A tyrosine on a β-strand stands out in this site on a DUF2845 domain-containing protein from Betaproteobacteria. It shares the surface with aliphatic side chains, several acidic residues and glycine-containing loops. The binder is a nanobody (VHH), followed here through a ranked series of variants.

Target sequence: MFRTERLTARWLLALGLALGSAMVLAHEPVARCFLLDESTVRCRGASNDGDEMQGSRMEVIALDGATLLEGKLGVDSTWTFKKPAQPFYVLFDTGPGLQVTVEQEEITAPPRGRTPRWMRTP

Starting nanobody: EVQLLESGGGEVQPGGSLRLSCAASGFTFSSYPMHWYRQAPGKQREWVSTILTNGKTYYAESVKGRFTISRDNAKNTLYLQMSSLRAEDTAVYYCARRPTFGQDKTVWGQGTLVTVKP

Predicted structure:
């Protein structure tokens, strides 16, 4: 599994010809979710190279695999939902072999300090 | 085609142990949450355990502390280690993969029978 970076022609030019490029796996899904308040969750889904995935499906799944909620990413590549009372995880599934899960324990308040716009309440 | 095949069921005494296996093929096993279910005679199928892609595990209250779900992604195999078995654990056990993008049905295995008898 590659921990790849965008070490493209810029790195080669900046370091002359000594630096090799690291391969970047483009279009792998990534997802992050945060609590906007005690009962409101916002998730962002994108590719690992930052491409927006507006219209892509996200689901909130009960531990037994049943779908509790389903939505689509908006223009800001996010989806906001009310936290279910029962335990759950979030699934971002963009195709065969292209799944990311966010477990409930990862869904916490945004970090203090500078936070991206999509993590803030309007 | 996606296939799931359970094995390791059998007869065991109360308090005994069994390890179930589920061989998966036809999909990228490591990219999916996987589940165990069971169905006792005359009852509805009930959820037993779930393992997520990051390895996090969850259990029904009735089996918590006695059953352990695990996976070996290199072998495309899901496991259920059962210990301290009780008569009420008698059931056909199924592994399952939930519906995915473009596929709206759960994939089930054929099941493996576990019988707990005195």
């Amino acid at each position: 599994m590659f921990r790849t970076e965008r070490l493209t022609a810029r790195w080669l030019l900046a370091l002359g010809l000594a630096l090799g490029s690291a391969m970047v796996l483009a279009h792998e899904p990534v997802a992050r979710c945060f609590l906007l308040d005690e009962s409101t969750v916002r998730c962002r889904g994108a590719s690992n190279d930052g491409d927006e995935m507006q219209g892509s499906r996200m689901e909130v799944i009960a531990l037994d695999g049943a779908t509790l909620l389903e939505g689509k990413l908006g223009v800001d590549s996010t989806w906001t939902f009310k936290k279910p009372a029962q335990p759950f995880y979030v699934l971002f599934d963009t195709g065969p072999g292209l799944q990311v899960t966010v477990e409930q324990e990862e869904i916490t308040a945004p970090p203090r300090g500078r936070t991206p716009r999509w993590m803030r309440t309007p | 085609e996606v296939q799931l095949l359970e094995s390791g069921g059998g007869e065991v005494q109360p308090g005994g142990s069994l390890r179930l296996s589920c061989a998966a093929s036809g999909f990228t096993f490591s990219s999916y949450p996987m589940h165990w279910y069971r169905q006792a005679p005359g009852k509805q199928r009930e959820w037993v355990s779930t393992i997520l892609t990051n390895g996090k595990t969850y259990y029904a209250e009735s089996v918590k502390g006695r059953f352990t779900i695990s996976r070996d992604n290199a072998k495309n195999t899901l496991y259920l280690q059962m210990s301290s078995l009780r008569a009420e654990d008698t059931a056909v056990y199924y592994c399952a993969r939930r519906p995915t993008f473009g596929q709206d049905k759960t994939v089930w295995g054929q099941g493996t029978l576990v019988t707990v008898k005195p």

Every statement about binding is inferred from computed structures, and neither structures nor outcomes come from measurement. Numbering runs sequentially along each chain, not by an antibody scheme.

In the starting model, that tyrosine, target Y89, lies against binder P33 and L52. Binder Y37, W47, T50 and Y58 meet the loop at target L63 and D64, while CDR1 reaches target G97 and Q99. In CDR3, R98 pairs with target E59, and F101 sits by target D93 and G95. Each trial makes replacements in the baseline, the best nanobody so far.

## Trial 1: positions 32 and 100

With Y to H at position 32 and T to V at position 100, the variant comes out behind in the prediction. In the baseline, binder Y32 rests against target Q99 and hydrogen-bonds to it, while binder T100 only grazes target D93. The shorter histidine may not reach as well, but the variant has no reliable pose to confirm this.

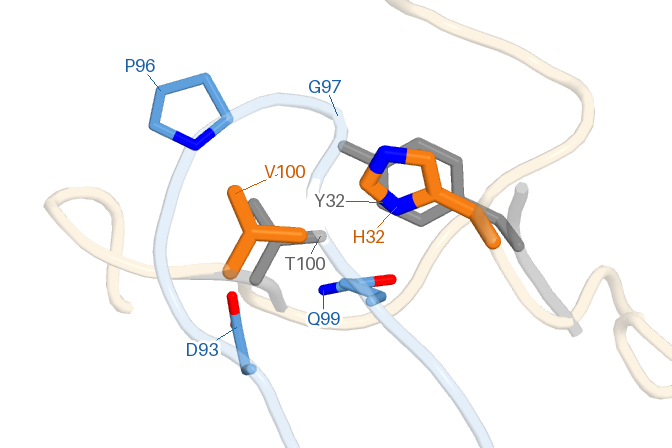
Y to H at position 32 and T to V at position 100 near target D93, G97 and Q99, with old side chains gray, new ones orange and target residues blue. Throughout, dashed lines are the polar contacts of just the one model drawn; only those that persist from model to model count as bonds in the text.

## Trial 2: positions 58 and 101

Y to H at position 58 and F to H at position 101 leave predicted affinity about the same, and the baseline stands. Binder H58 lies against target L63, as the tyrosine does. Binder H101 keeps the backbone hydrogen bond to target D93 and touches target D93, T94 and G95. A flat ring of another kind seems adequate at both positions.

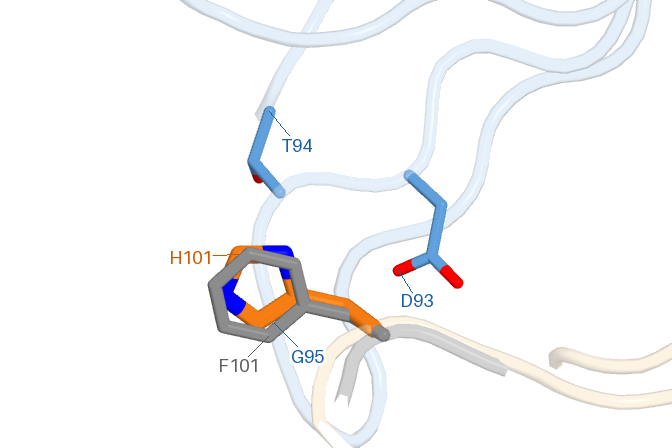
F to H at position 101, beside target D93, T94 and G95.

## Trial 3: positions 50 and 53

The variant with T to M at position 50 and T to Y at position 53 is predicted to bind far more weakly. These CDR2 threonines form hydrogen bonds, T50 to the backbone of target L63 and T53 to target T101. A long methionine or a bulky tyrosine may fit poorly in their place, though the variant cannot be positioned with confidence.

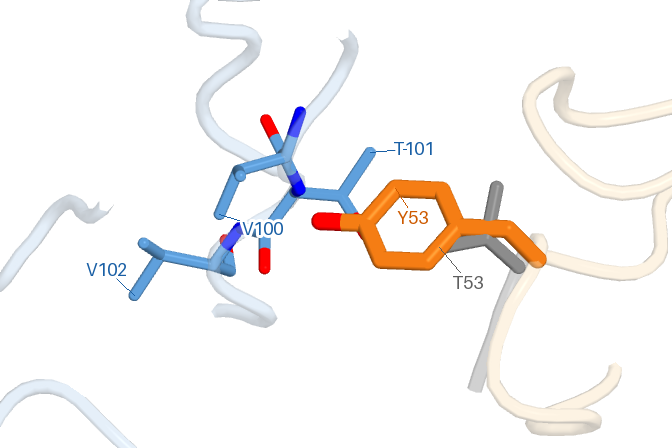
T to Y at position 53, laid onto the baseline pose near target V100, T101 and V102.

## Trial 4: positions 53 and 102

T to P at position 53 and G to F at position 102 come out roughly level in the prediction, so neither is kept. Proline trades the hydrogen bond to target T101 for packing against it. Binder F102 covers target T94, G95 and P96, where glycine has no stable contact, but binder F101 loses target G95. The added ring may largely take over its neighbor's role.

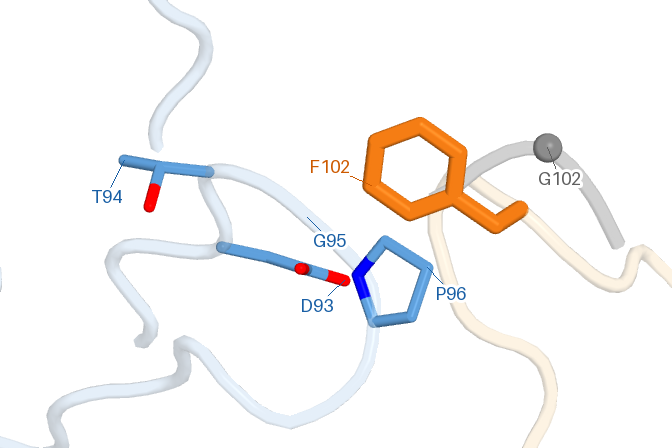
G to F at position 102, with target D93 through P96.

## Trial 5: positions 31 and 32

Predicted affinity is lower with S to K at position 31 and Y to R at position 32. The original CDR1 residues lie against target G97 and Q99, respectively, and the variant's placement is uncertain. Neither target residue is charged, so long, positive side chains may gain little there to offset losing the tyrosine.

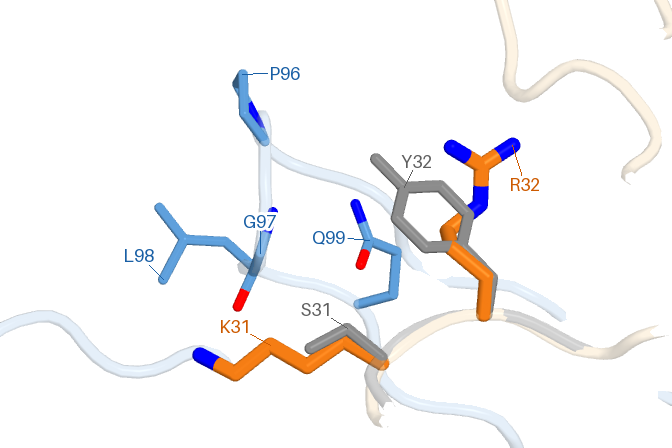
S to K at position 31 and Y to R at position 32, overlaid on the baseline pose by target P96 through Q99.

## Trial 6: positions 50 and 98

T to K at position 50 and R to K at position 98 put the variant far behind in the prediction. Binder R98 forms a salt bridge with target E59, lies on target I61, and hydrogen-bonds to target T67 and the backbone of target G65. Lysine keeps the charge but lacks the branched guanidinium group that spans these partners. Binder K50 would also bring a charge near target L63. Without a dependable pose, both explanations remain inferences.

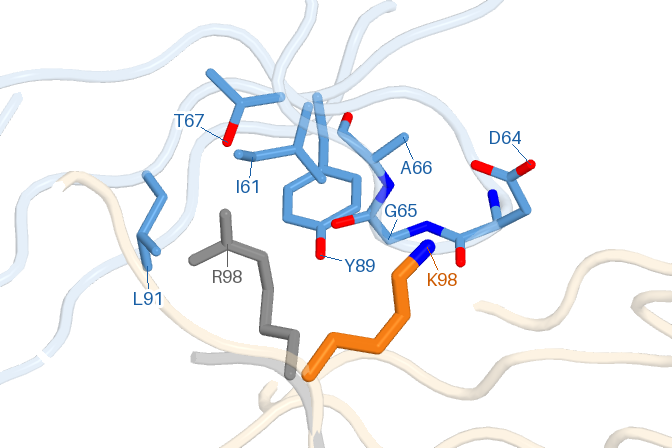
R to K at position 98, laid onto the baseline pose among target I61, G65, T67 and Y89.

## Trial 7: positions 33 and 35

With P to K at position 33 and H to S at position 35, predicted affinity is much lower. Binder P33 sits against target Y89, and binder H35 lightly brushes target L63, D64, G65 and Y89. No trustworthy pose emerges for the variant. Lysine may bury a charge on a largely nonpolar patch, and serine may leave a gap.

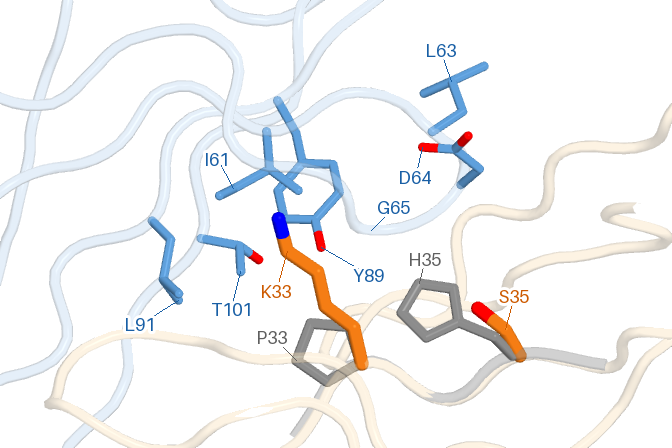
P to K at position 33 and H to S at position 35, overlaid on the baseline pose near target L63, D64, Y89 and L91.

## Trial 8: positions 31 and 98

S to T at position 31 and R to N at position 98 give a nanobody predicted to bind far more weakly. Its pose is unresolved. Threonine is a modest change beside target G97, whereas asparagine has neither the charge to pair with target E59 nor arginine's reach toward target G65 and T67. Losing the arginine is the likelier cause, though it is not isolated.

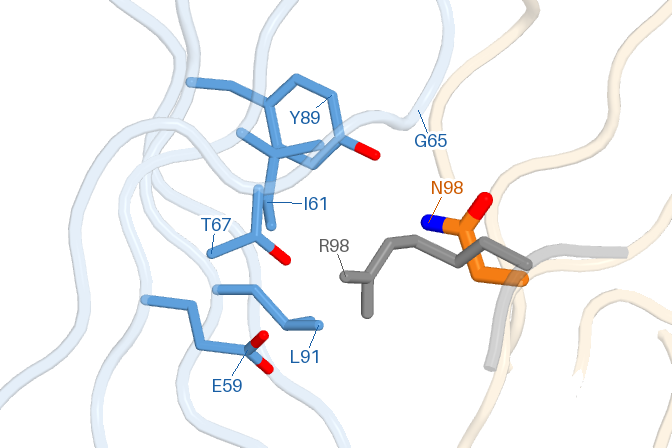
R to N at position 98, placed on the baseline pose with target E59, I61, G65 and T67.

## Trial 9: positions 32 and 101

Y to F at position 32 and F to P at position 101 lower the predicted affinity. Phenylalanine lacks the hydroxyl that binder Y32 can offer target Q99. Proline removes the aromatic ring beside target G95 and, having no amide hydrogen, may disrupt the backbone bond to target D93. The modelled complex is too uncertain to separate these effects.

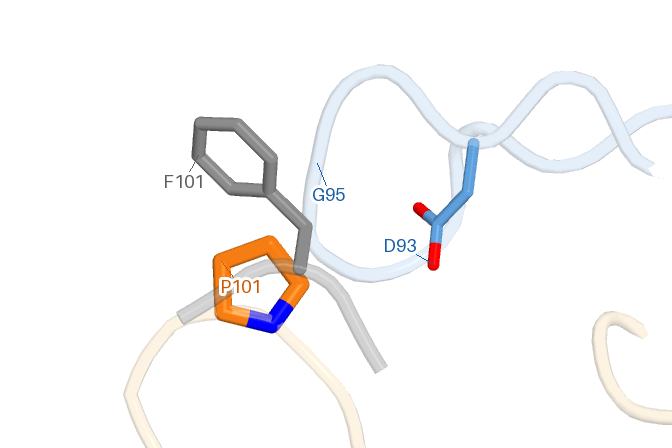
F to P at position 101, laid onto the baseline pose beside target D93 and G95.

## Trial 10: positions 53 and 54

With T to L at position 53 and N to G at position 54, the variant comes out ahead in the prediction and becomes the baseline. Binder L53 gives up the hydrogen bond to target T101 and instead lies along target Q99, V100 and T101. Binder G54 loses asparagine's hydrogen bond to target E103 and makes no lasting contact. Broader packing on the strand may outweigh these polar bonds, or glycine may ease the CDR2 turn.

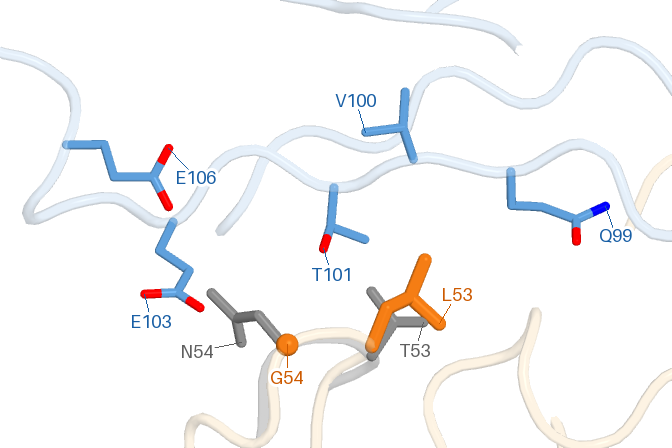
T to L at position 53 and N to G at position 54, with target Q99, V100, T101 and E103.

## Trial 11: positions 33 and 50

The variant with P to L at position 33 and T to L at position 50 is predicted to bind far more tightly, and both replacements join the baseline. Binder L33 keeps proline's contact with target Y89. Binder L50 exchanges a hydrogen bond to the backbone of target L63 for packing against both target L63 and Y89, plausibly filling a hydrophobic space between them.

Binder W47 now bonds to that backbone, while binder Y32 gains packing on target G97 and binder F101 on target D93. The predicted gain comes despite losses: the hydrogen bond from binder S31 to target G97, the contact of binder L53 with target T101, and the salt bridge from binder K56 to target E105.

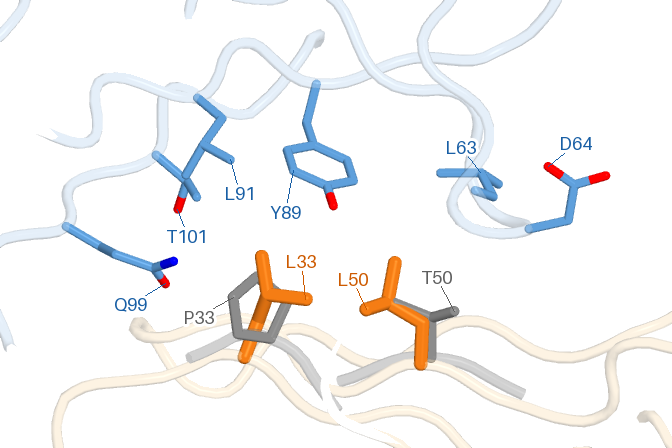
P to L at position 33 and T to L at position 50, with target L63, D64, Y89 and L91.

## Trial 12: positions 31 and 98

S to Y at position 31 and R to T at position 98 fall far behind the new baseline in the prediction. Binder Y31 still touches target G97, but binder T98 keeps none of arginine's contacts with target E59, I61, G65 and T67. Binder Y32 also loses its hold on target G97 and Q99. Together with trials 6 and 8, this points to R98 as an anchor.

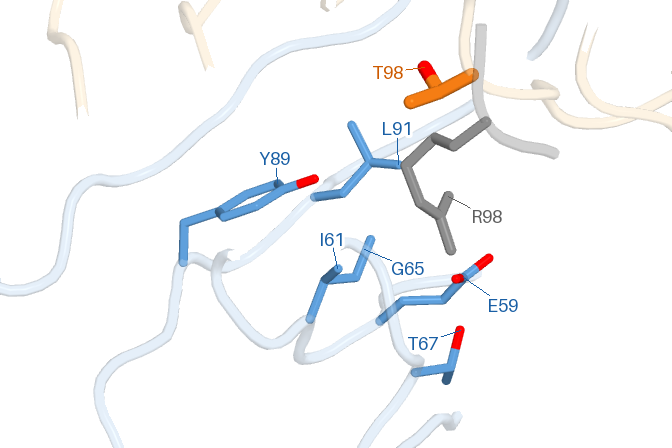
R to T at position 98, with target E59, I61, G65 and T67.

## Trial 13: positions 33 and 53

Predicted affinity is essentially unchanged by L to P at position 33 and L to P at position 53, and the baseline keeps its leucines. Binder P33 still meets target Y89, while contact at position 53 shifts from target Q99 to T101. Nearby, binder S31 gains a hydrogen bond to target Q99 and binder Y32 loses packing on target G97, among other shifts. Since proline can return to position 33, L50 is probably the main contributor in trial 11.

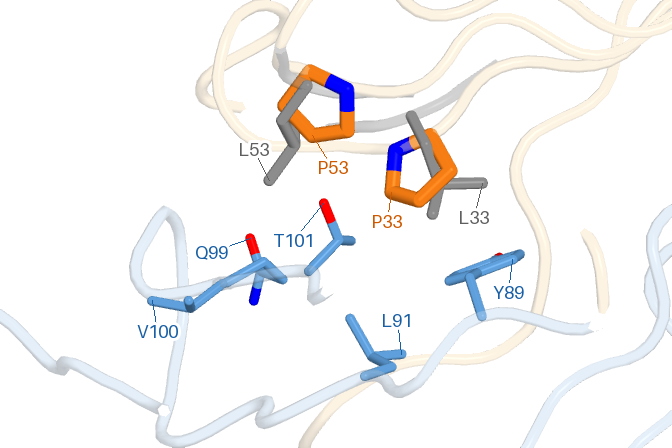
L to P at positions 33 and 53, with target Y89, Q99 and T101.

## Trial 14: positions 31 and 32

With S to R at position 31 and Y to Q at position 32, the nanobody is predicted to bind more weakly. Binder R31 stays against target G97 and adds a salt bridge to target E28. Binder Q32 hydrogen-bonds to target Q99 but loses the tyrosine's packing and its bond to the backbone of target G97. Binder R98 also loses its bond to target G65. The new polar contacts apparently do not compensate.

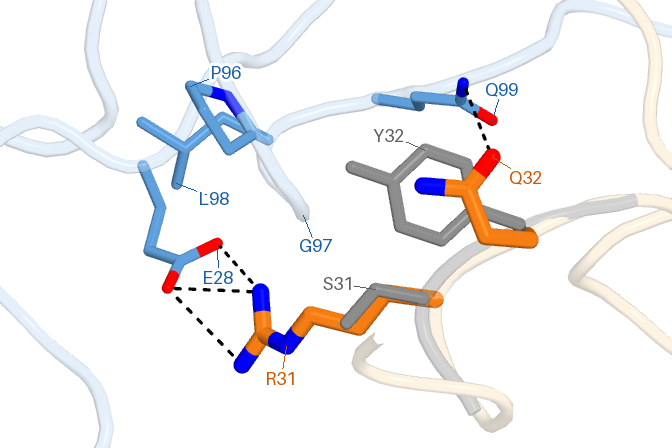
S to R at position 31 and Y to Q at position 32, with target E28, G97 and Q99.

## Trial 15: positions 32 and 101

Y to L at position 32 and F to Y at position 101 come out behind in the prediction. Binder L32 no longer engages target G97 or Q99, suggesting that hydrophobicity alone is not enough here. Binder Y101 retains the backbone bond to target D93 and packing on target T94 and G95, but not the packing on target D93 and P96. New hydrogen bonds from binder T100 to target D93 and Q99 do not make up the difference.

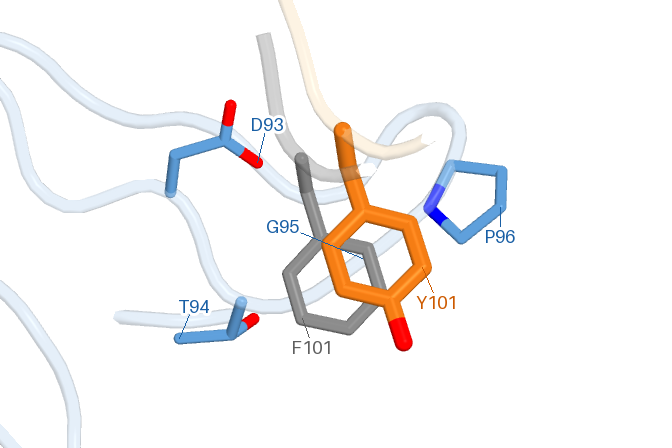
F to Y at position 101, beside target D93 through P96.

## Trial 16: positions 56 and 101

Predicted affinity is lower after K to R at position 56 and F to G at position 101. Binder R56 keeps lysine's contact with target E103 and adds a salt bridge to it. Binder G101 preserves the backbone bond to target D93 but has no ring to cover target D93 through P96. That lost packing probably matters more than the added charge pair.

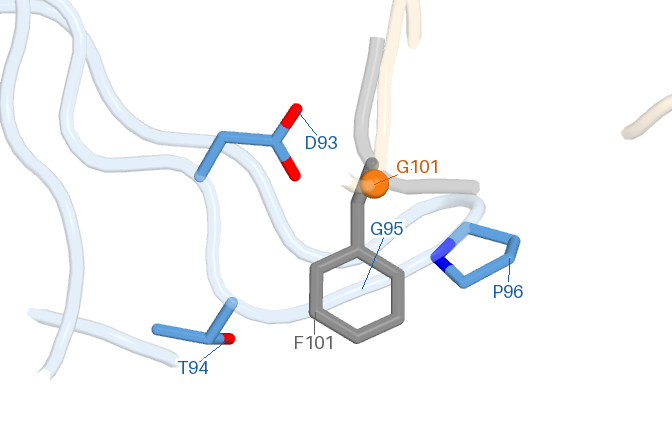
F to G at position 101, with target D93, T94, G95 and P96.

## Trial 17: positions 33 and 58

L to I at position 33 and Y to P at position 58 leave the variant far behind in the prediction. Binder I33 keeps target Y89 and also touches target T101, and binder P58 still meets target L63, so the local contacts do not explain the drop. Binder Y32, however, loses target G97 and Q99. Proline may distort the binder's strand, or isoleucine's branching may shift CDR1.

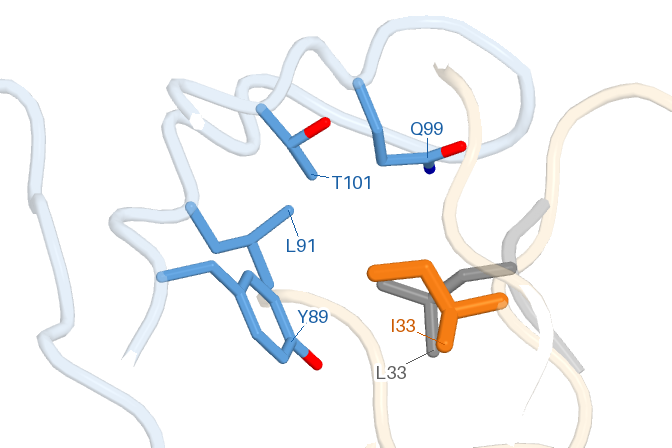
L to I at position 33, with target Y89, L91, Q99 and T101.

## Trial 18: positions 58 and 101

The variant with Y to L at position 58 and F to Y at position 101 is predicted to bind much more weakly. Binder L58 remains against target L63, and binder Y101 keeps phenylalanine's contacts apart from target P96. Binder K56 gains a salt bridge to target E105, but binder Y32 again loses target G97 and Q99. With histidine tolerated at position 58 and both proline and leucine accompanying large drops, a flat ring there may help seat the nanobody.

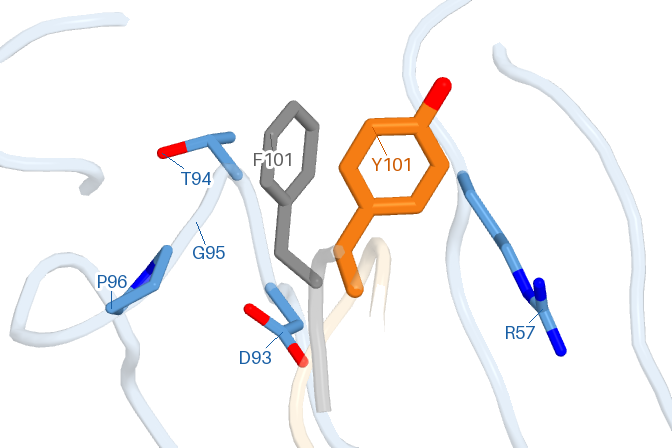
F to Y at position 101, with target R57 and D93 through P96.

## The resulting design

The best design overall is the baseline from trial 11, with a confidently modelled interface and far higher predicted affinity than the start. It carries P to L at position 33, T to L at positions 50 and 53, and N to G at position 54.

Final nanobody: EVQLLESGGGEVQPGGSLRLSCAASGFTFSSYLMHWYRQAPGKQREWVSLILLGGKTYYAESVKGRFTISRDNAKNTLYLQMSSLRAEDTAVYYCARRPTFGQDKTVWGQGTLVTVKP

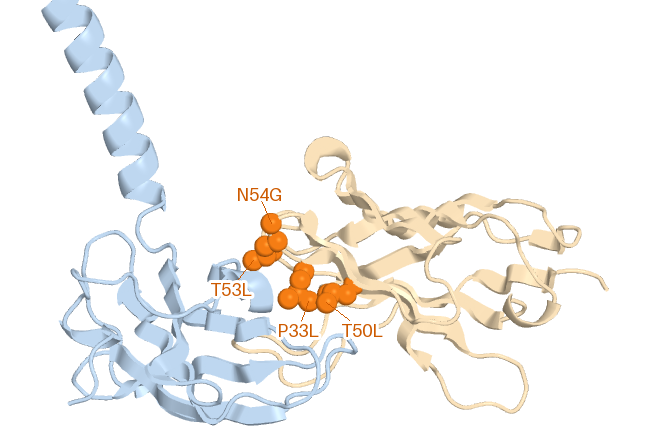
The whole final complex, with the target pale blue, the binder pale orange and side chains that differ from the start as orange spheres.

## What the predictions favor

Because replacements come in pairs, preferences at single positions are inferred. The predictions favor a hydrophobic center over target L63 and Y89, with leucine at binder position 50, leucine or proline at 33, and a flat ring at 58. Binder Y37, W47 and L52 support this patch but are never varied.

Around it, they favor arginine at binder position 98 for target E59 and its neighbors, tyrosine at 32 for target G97 and Q99, and phenylalanine or histidine at 101 along target D93 through G95. Leucine or proline suits binder position 53, alongside glycine at 54.

They disfavor replacing binder R98 or Y32, putting lysine at 33 or 50, combining methionine at 50 with tyrosine at 53, and removing the aromatic ring at 58 or 101. Tyrosine at 101 also appears only in variants predicted to bind more weakly. Extra salt bridges at the rim do not offset lost packing in these models.